# Fitting a minibinder to a DUF1128 protein

Our target is a DUF1128 domain-containing protein from Bacillaceae: MDLSVKSGENVAFMLEQMQKQMQVVNSGVMKPEDYDIEQYDDLKDLHAYVMKKNHFSVRETEGIIQELSDLRKK

Our starting design is an 89-residue minibinder: NEEEEEEELKREVRALIERVQRVLKAGREPNKIEVRILIHMAKDLIKILENMSPSESEDFSKETIKILKKLLKKLEKLLKELEEEEKNQ

Co-folded model of the target and the binder:
């Protein structure tokens, strides 16, 4: 998947990957329709950060979810 | 149990302090995303410590809150600098 191409498919893919990596269930921030292409680069940076980590404390998971929430359409 | 939860909280706080200090010392190209997440984590831990009962680890909480607030200010300054550098590119 070439994430340098901004697309709705890539947004959905990045969110799905983050959800699996963090082992998060029932999170309201994982809805691709909530993210515009204008937030794509910021989402991509967050995705890269998350995918480099193997372990997430509860505290860090909540912080990442807050960052996702902040990236949603305003 | 409360004793195990308190010891876990102390471990989390010490780990966060060490991690923040490493990020602040790294200097070059700190990850803006990591800095933002560390700010969230520090604020959350400060809130938890401030809401602890005075009879629960009072000395630990008060000293630790001072340290976390100092580190938080440094993290916020670093984030501001990173955001300004991004605008100038």
């Amino acid at each position: 998947m070439d994430l340098s191409v901004k697309s709705g498919e890539n947004v959905a893919f990045m969110l799905e990957q983050m959800q699996k990596q963090m082992q998060v269930v029932n999170s309201g921030v994982m809805k691709p329709e909530d993210y515009d292409i204008e937030q794509y680069d910021d989402l991509k940076d967050l995705h890269a950060y998350v995918m480099k980590k193997n372990h997430f404390s509860v505290r860090e998971t909540e912080g990442i979810i807050q960052e996702l929430s902040d990236l949603r359409k305003k | 149990n409360e004793e195990e939860e308190e010891e876990e909280l102390k471990r989390e706080v010490r780990a966060l302090i060490e991690r923040v200090q490493r990020v602040l010392k790294a200097g070059r190209e700190p990850n803006k995303i990591e800095v933002r997440i560390l700010i969230h984590m520090a604020k959350d831990l400060i809130k938890i410590l401030e809401n602890m009962s005075p009879s629960e680890s009072e000395d630990f909480s008060k000293e630790t809150i001072k340290i976390l607030k100092k580190l938080l200010k440094k993290l916020e300054k670093l984030l501001k600098e990173l955001e300004e550098e991004e605008k100038n590119q």

The target site is mostly helical and rich in acidic residues, including Asp45, Glu60, Glu62 and Glu67. Among them lie the positively charged Arg59 and a less polar patch formed by Leu46, Tyr49 and Ile64. The binder lays its second helix along this surface, while its first helix reaches in with Glu12 and Arg19.

Every structure and binding outcome I describe comes from computation rather than experiment. Each trial changes the current lead, the best design so far, and is judged against it.

## Trial 1: Glu34

We begin in the second helix, with glutamine in place of Glu34, and the predicted affinity trails that of the starting design. Glutamine still rests against target Tyr49, and binder Lys32 gains a salt bridge to target Asp42. However, binder Ile33 loses its packing against target Asp45 and Tyr49, which may outweigh that gain.

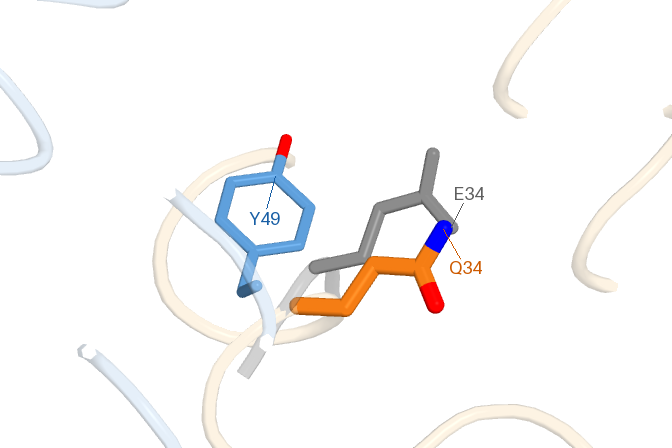
Glutamine (orange) in place of Glu34 (gray), beside target Tyr49 (blue). These views use one predicted model apiece and draw its polar contacts as dashes; the text follows the consensus of the predictions, so the two can differ.

## Trial 2: Met41

With histidine in place of Met41, the interface is predicted to become much weaker. Both side chains lie against target Arg59 and Glu60. Although new contacts form elsewhere, binder His40 loses its hydrogen bond to target Glu67 and its packing against Gln66, and binder Ile33 leaves target Tyr49. A rigid, polar ring may fit less easily here than flexible methionine.

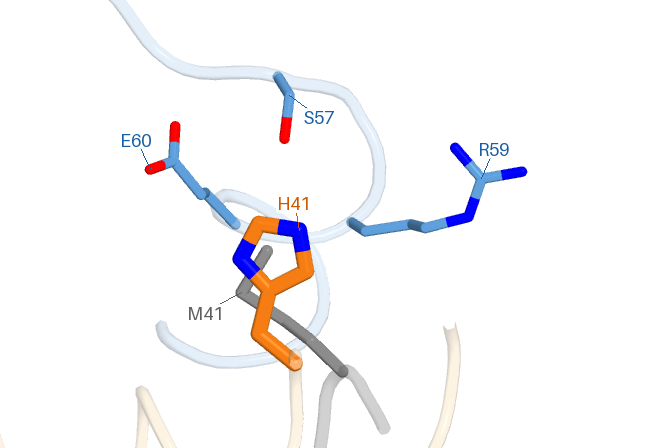
Histidine in place of Met41, with target Ser57, Arg59 and Glu60.

## Trial 3: Met41

I'd call tyrosine in place of Met41 a heavy loser for predicted binding. Where methionine settles against target Arg59 and Glu60, this variant has no reliable pose to inspect. Both rings tried here fare badly, which suggests that the spot suits a slender chain.

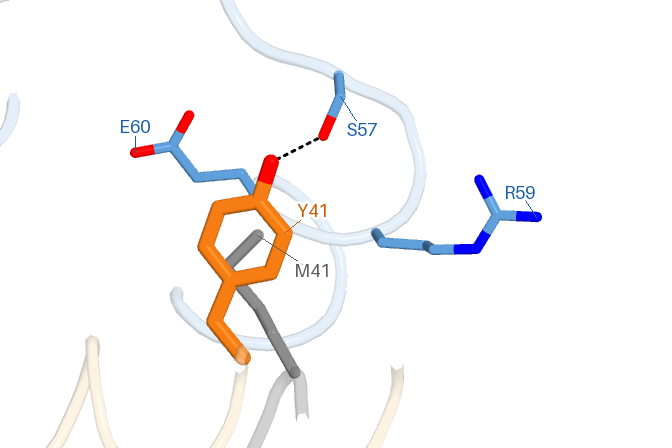
Tyrosine in place of Met41, with target Ser57, Arg59 and Glu60.

## Trial 4: Glu34

The model says leucine in place of Glu34 weakens the interface. Leucine keeps the contact with target Tyr49, and binder His40 gains a hydrogen bond to target Asp70, but binder Ile33 again parts from Tyr49. Perhaps glutamate helps seat its neighbour against that ring.

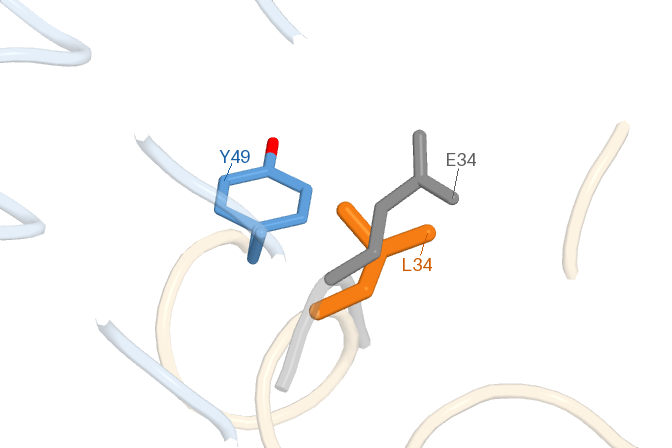
Leucine in place of Glu34, beside target Tyr49.

## Trial 5: His40

For asparagine in place of His40, predicted binding is far lower. Histidine spans target Gly63, Gln66 and Glu67, hydrogen-bonding to the last. Asparagine only grazes Glu67, and binder Ile33 loses target Tyr49. The smaller amide apparently cannot cover the same surface.

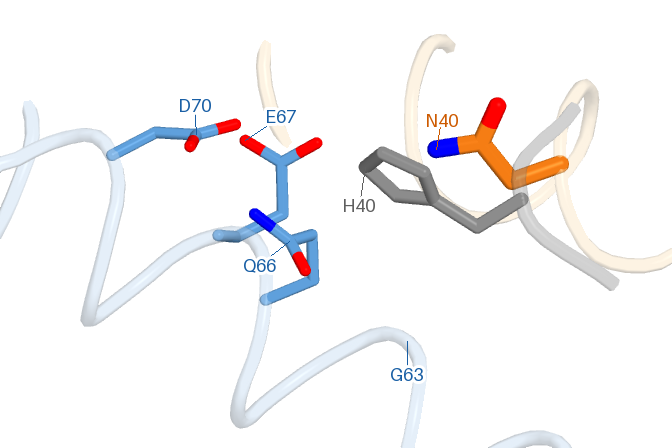
Asparagine in place of His40, with target Gly63, Gln66, Glu67 and Asp70.

## Trial 6: Arg36

The predicted affinity conferred by lysine in place of Arg36 exceeds that of the current lead. Arginine simply leans on target Glu67, whereas lysine also forms a salt bridge with it. Both are positive, so the benefit probably comes from where the charge lands. We carry Lys36 forward.

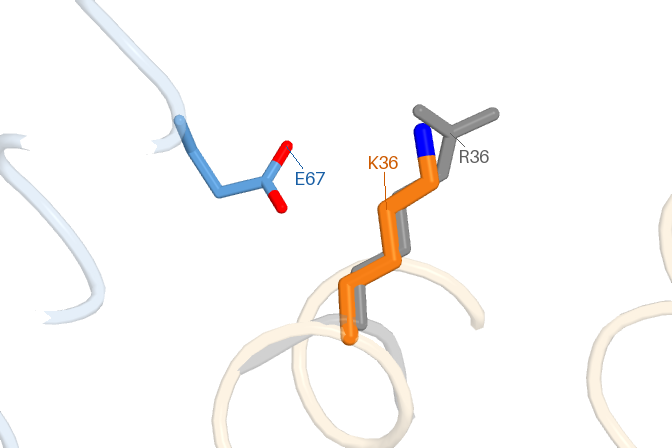
Lysine in place of Arg36, beside target Glu67.

## Trial 7: Glu34 and Ile48

With valine in place of Glu34 and arginine in place of Ile48, both in the second helix, the modelled interface becomes much weaker. Valine still meets target Tyr49, but binder Ile33 again loses it. Meanwhile, Arg48 brings positive charge near target Arg59, which isoleucine only brushes. Either substitution could be responsible.

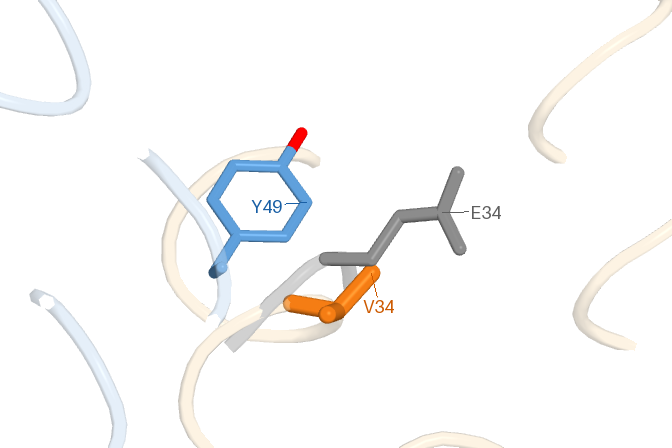
Valine in place of Glu34, beside target Tyr49.

## Trial 8: Glu12 and Arg19

Turning to the first helix, I'd call methionine in place of Glu12, with glutamate in place of Arg19, a big loser for predicted binding. Position 12 gives up its salt bridge to target Arg59, and binder Leu45 also loses touch with that arginine. Position 19 loses its hydrogen bond to target Tyr49 and its salt bridge to target Glu60. The broken charge pairs probably matter, though we cannot divide the blame.

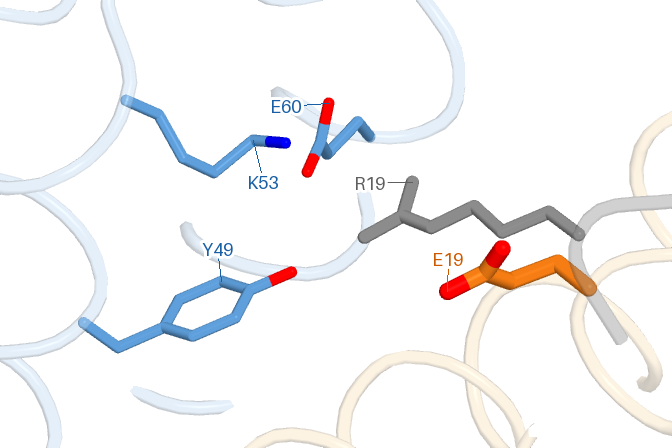
Glutamate in place of Arg19, with target Tyr49, Lys53 and Glu60.

## Trial 9: Leu9 and Glu12

The model says tyrosine in place of Leu9, with glutamine in place of Glu12, leaves the interface about as strong. Position 9 makes no lasting target contact either way. Gln12 stays against target Arg59 and trades the salt bridge for a hydrogen bond, so a neutral polar partner may suffice. We keep the current lead.

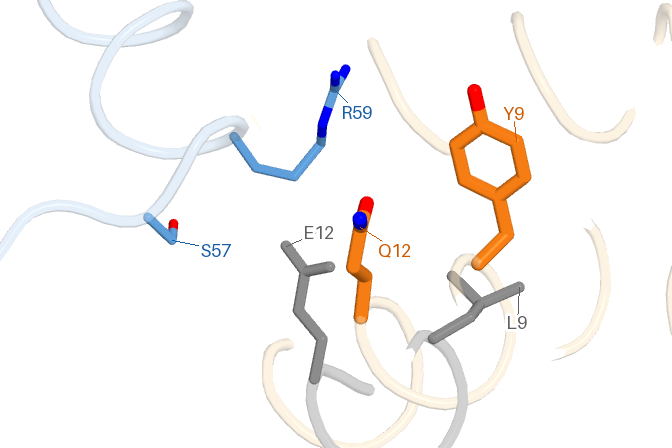
Tyrosine in place of Leu9 and glutamine in place of Glu12, with target Ser57 and Arg59.

## Trial 10: Asp44

For isoleucine in place of Asp44, in the second helix, predicted binding is higher. Aspartate forms a salt bridge with target Arg59 but also sits near the negative target Glu62. Isoleucine gives up the bridge and packs against Glu62. Replacing repulsion with packing seems worth the price, and Ile44 joins the current lead.

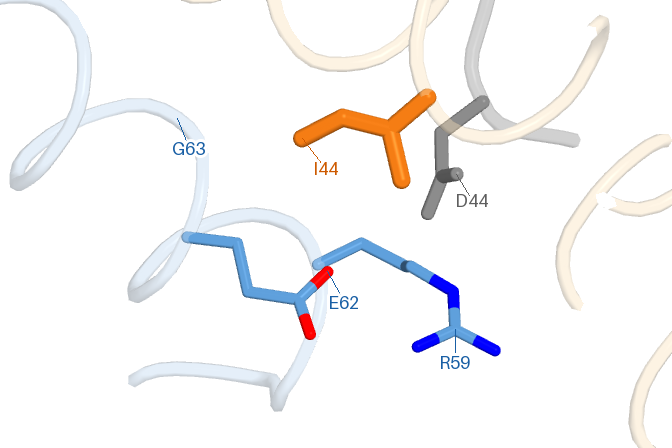
Isoleucine in place of Asp44, with target Arg59, Glu62 and Gly63.

## Trial 11: Glu8

The computed affinity conferred by methionine in place of Glu8 roughly equals that of the current lead. Neither side chain holds a target contact from this first-helix position, and Glu8 stays.

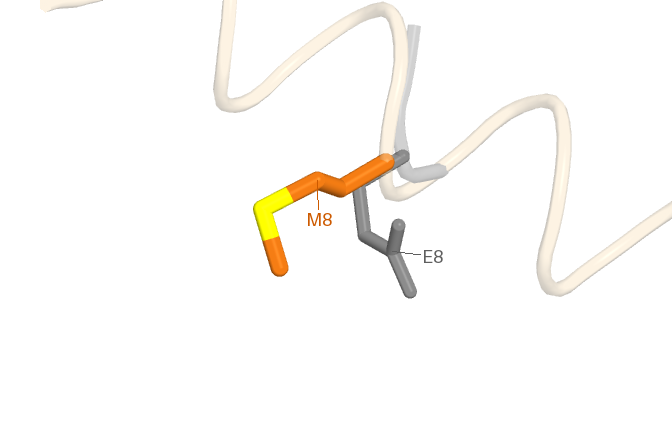
Methionine in place of Glu8, with no target residue near enough to draw.

## Trial 12: Arg19 and Ile37

With lysine in place of Arg19 and glutamine in place of Ile37, the interface is expected to become far weaker. In the current lead, Arg19 engages target Tyr49 and Glu60, while Ile37 nestles against target Tyr49 and Ile64. The variant cannot be placed reliably, so lysine's shorter reach and glutamine's polarity on a hydrophobic patch are only possible explanations.

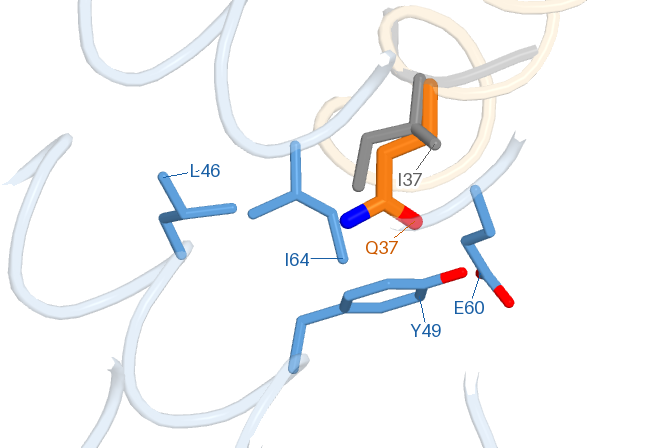
Glutamine in place of Ile37, laid onto the earlier design's pose, with target Leu46, Tyr49, Glu60 and Ile64.

## Trial 13: Lys32 and Ile48

I'd call arginine in place of Lys32, with valine in place of Ile48, neutral for predicted binding. Lysine only skims target Asp42, whereas arginine forms salt bridges with target Asp42 and Asp45. Further along the second helix, position 48 still just brushes target Arg59. Binder Ile37 exchanges target Tyr49 for Gly63 and Glu67. The contacts do not explain why the new bridges bring no net gain, and neither substitution is kept.

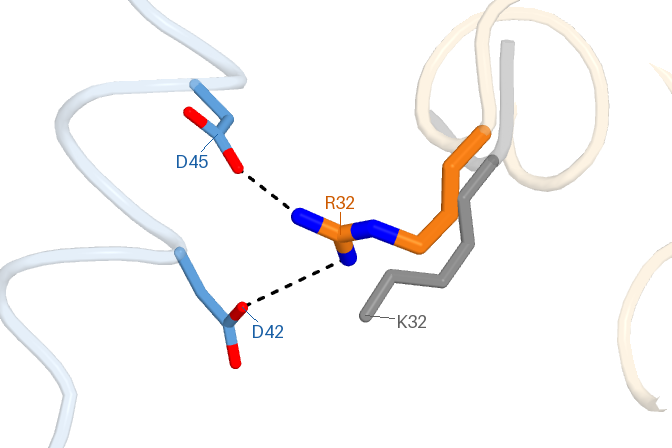
Arginine in place of Lys32, with target Asp42 and Asp45.

## Trial 14: Glu12 and Ile33

The model says aspartate in place of Glu12, with valine in place of Ile33, strengthens the interface. Each side chain is a carbon smaller yet keeps its partners: Asp12 pairs with target Arg59, and Val33 meets target Asp45, Leu46 and Tyr49. Binder Ile37 gains contact with target Gly63. The trimming may let the binder settle more snugly, but neither substitution can take the credit alone. Both go forward.

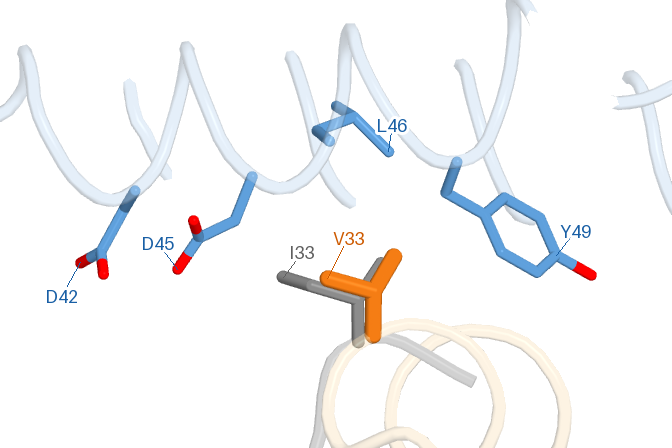
Valine in place of Ile33, with target Asp42, Asp45, Leu46 and Tyr49.

## Trial 15: Val33 and Ile37

For lysine in place of Val33 and leucine in place of Ile37, predicted binding is much lower, and no trustworthy pose emerges. A long, charged chain may not suit valine's seat on target Leu46 and Tyr49. Equally, leucine's different branching may spoil the fit against target Gly63 and Ile64.

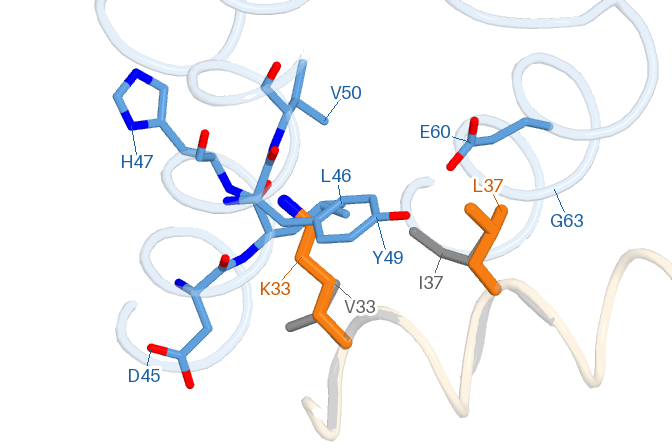
Lysine in place of Val33 and leucine in place of Ile37, laid onto the earlier design's pose, with target residues including Asp45, Leu46, Tyr49 and Gly63.

## Trial 16: Glu8

We try methionine in place of Glu8 on the updated lead, and the predicted affinity is about unchanged. The position still lacks any persistent target contact, and we keep glutamate.

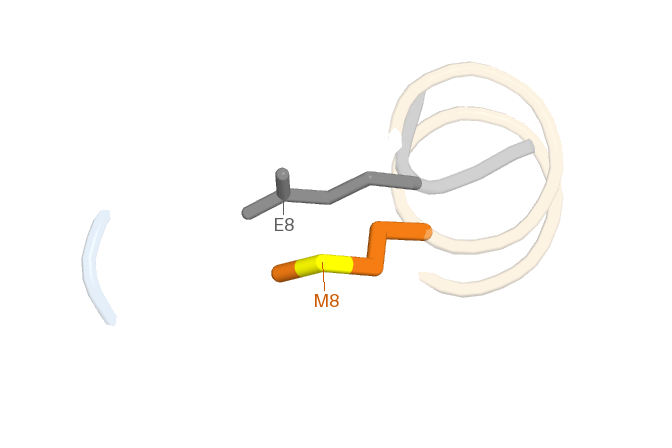
Methionine in place of Glu8, with no target residue close enough to show.

## Trial 17: Ala15

With glutamate in place of Ala15, the modelled interface becomes neither noticeably stronger nor weaker. Neither residue consistently reaches the target from the first helix, so the added charge apparently finds no partner there. Ala15 stays.

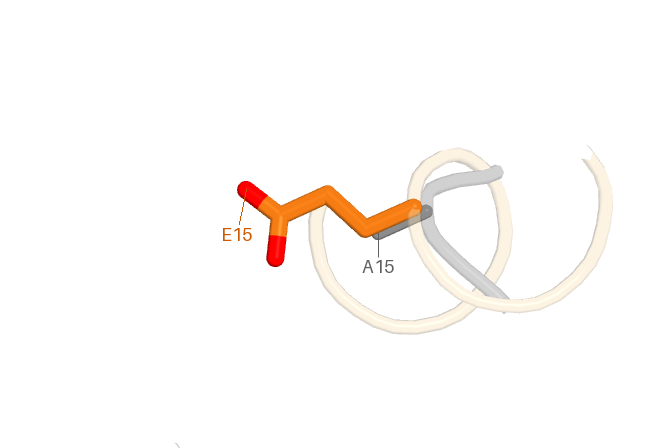
Glutamate in place of Ala15, with no target residue near enough to draw.

## What this target wants

The best design overall comes from trial 14: NEEEEEEELKRDVRALIERVQRVLKAGREPNKVEVKILIHMAKILIKILENMSPSESEDFSKETIKILKKLLKKLEKLLKELEEEEKNQ

It carries Asp12, Val33, Lys36 and Ile44. Its interface is modelled with confidence, and its predicted binding is far better than that of the start.

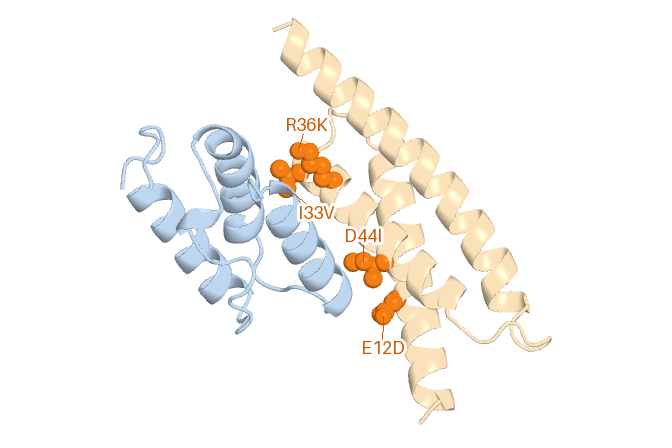
The final complex, with the target pale blue, the binder pale orange and the side chains that differ from the start as orange spheres.

The predictions favor a second helix that presents compact, branched hydrophobic residues: Val33 against target Leu46 and Tyr49, Ile37 against target Gly63 and Ile64, and Ile44 against target Glu62. They also favor flexible Met41 across target Arg59 and Glu60, with binder Leu45 alongside, and the hydrogen-bonding ring of His40 at target Glu67. Binder Glu34, beside target Tyr49, outperforms both glutamine and leucine.

Around that core, they favor well-placed charges: binder Lys36 for target Glu67, binder Arg19 for target Glu60, and an acid, or perhaps glutamine, at binder position 12 for target Arg59.

They argue against rings at position 41, asparagine at 40 and aspartate at 44. Less certainly, because these substitutions come in pairs, they discourage lysine at 33, arginine at 48, methionine at 12, and replacing Arg19 or Ile37. When you consider a salt bridge on this surface, look at its neighbours too, because the predictions seem to reward it only when the surrounding charges and packing suit it.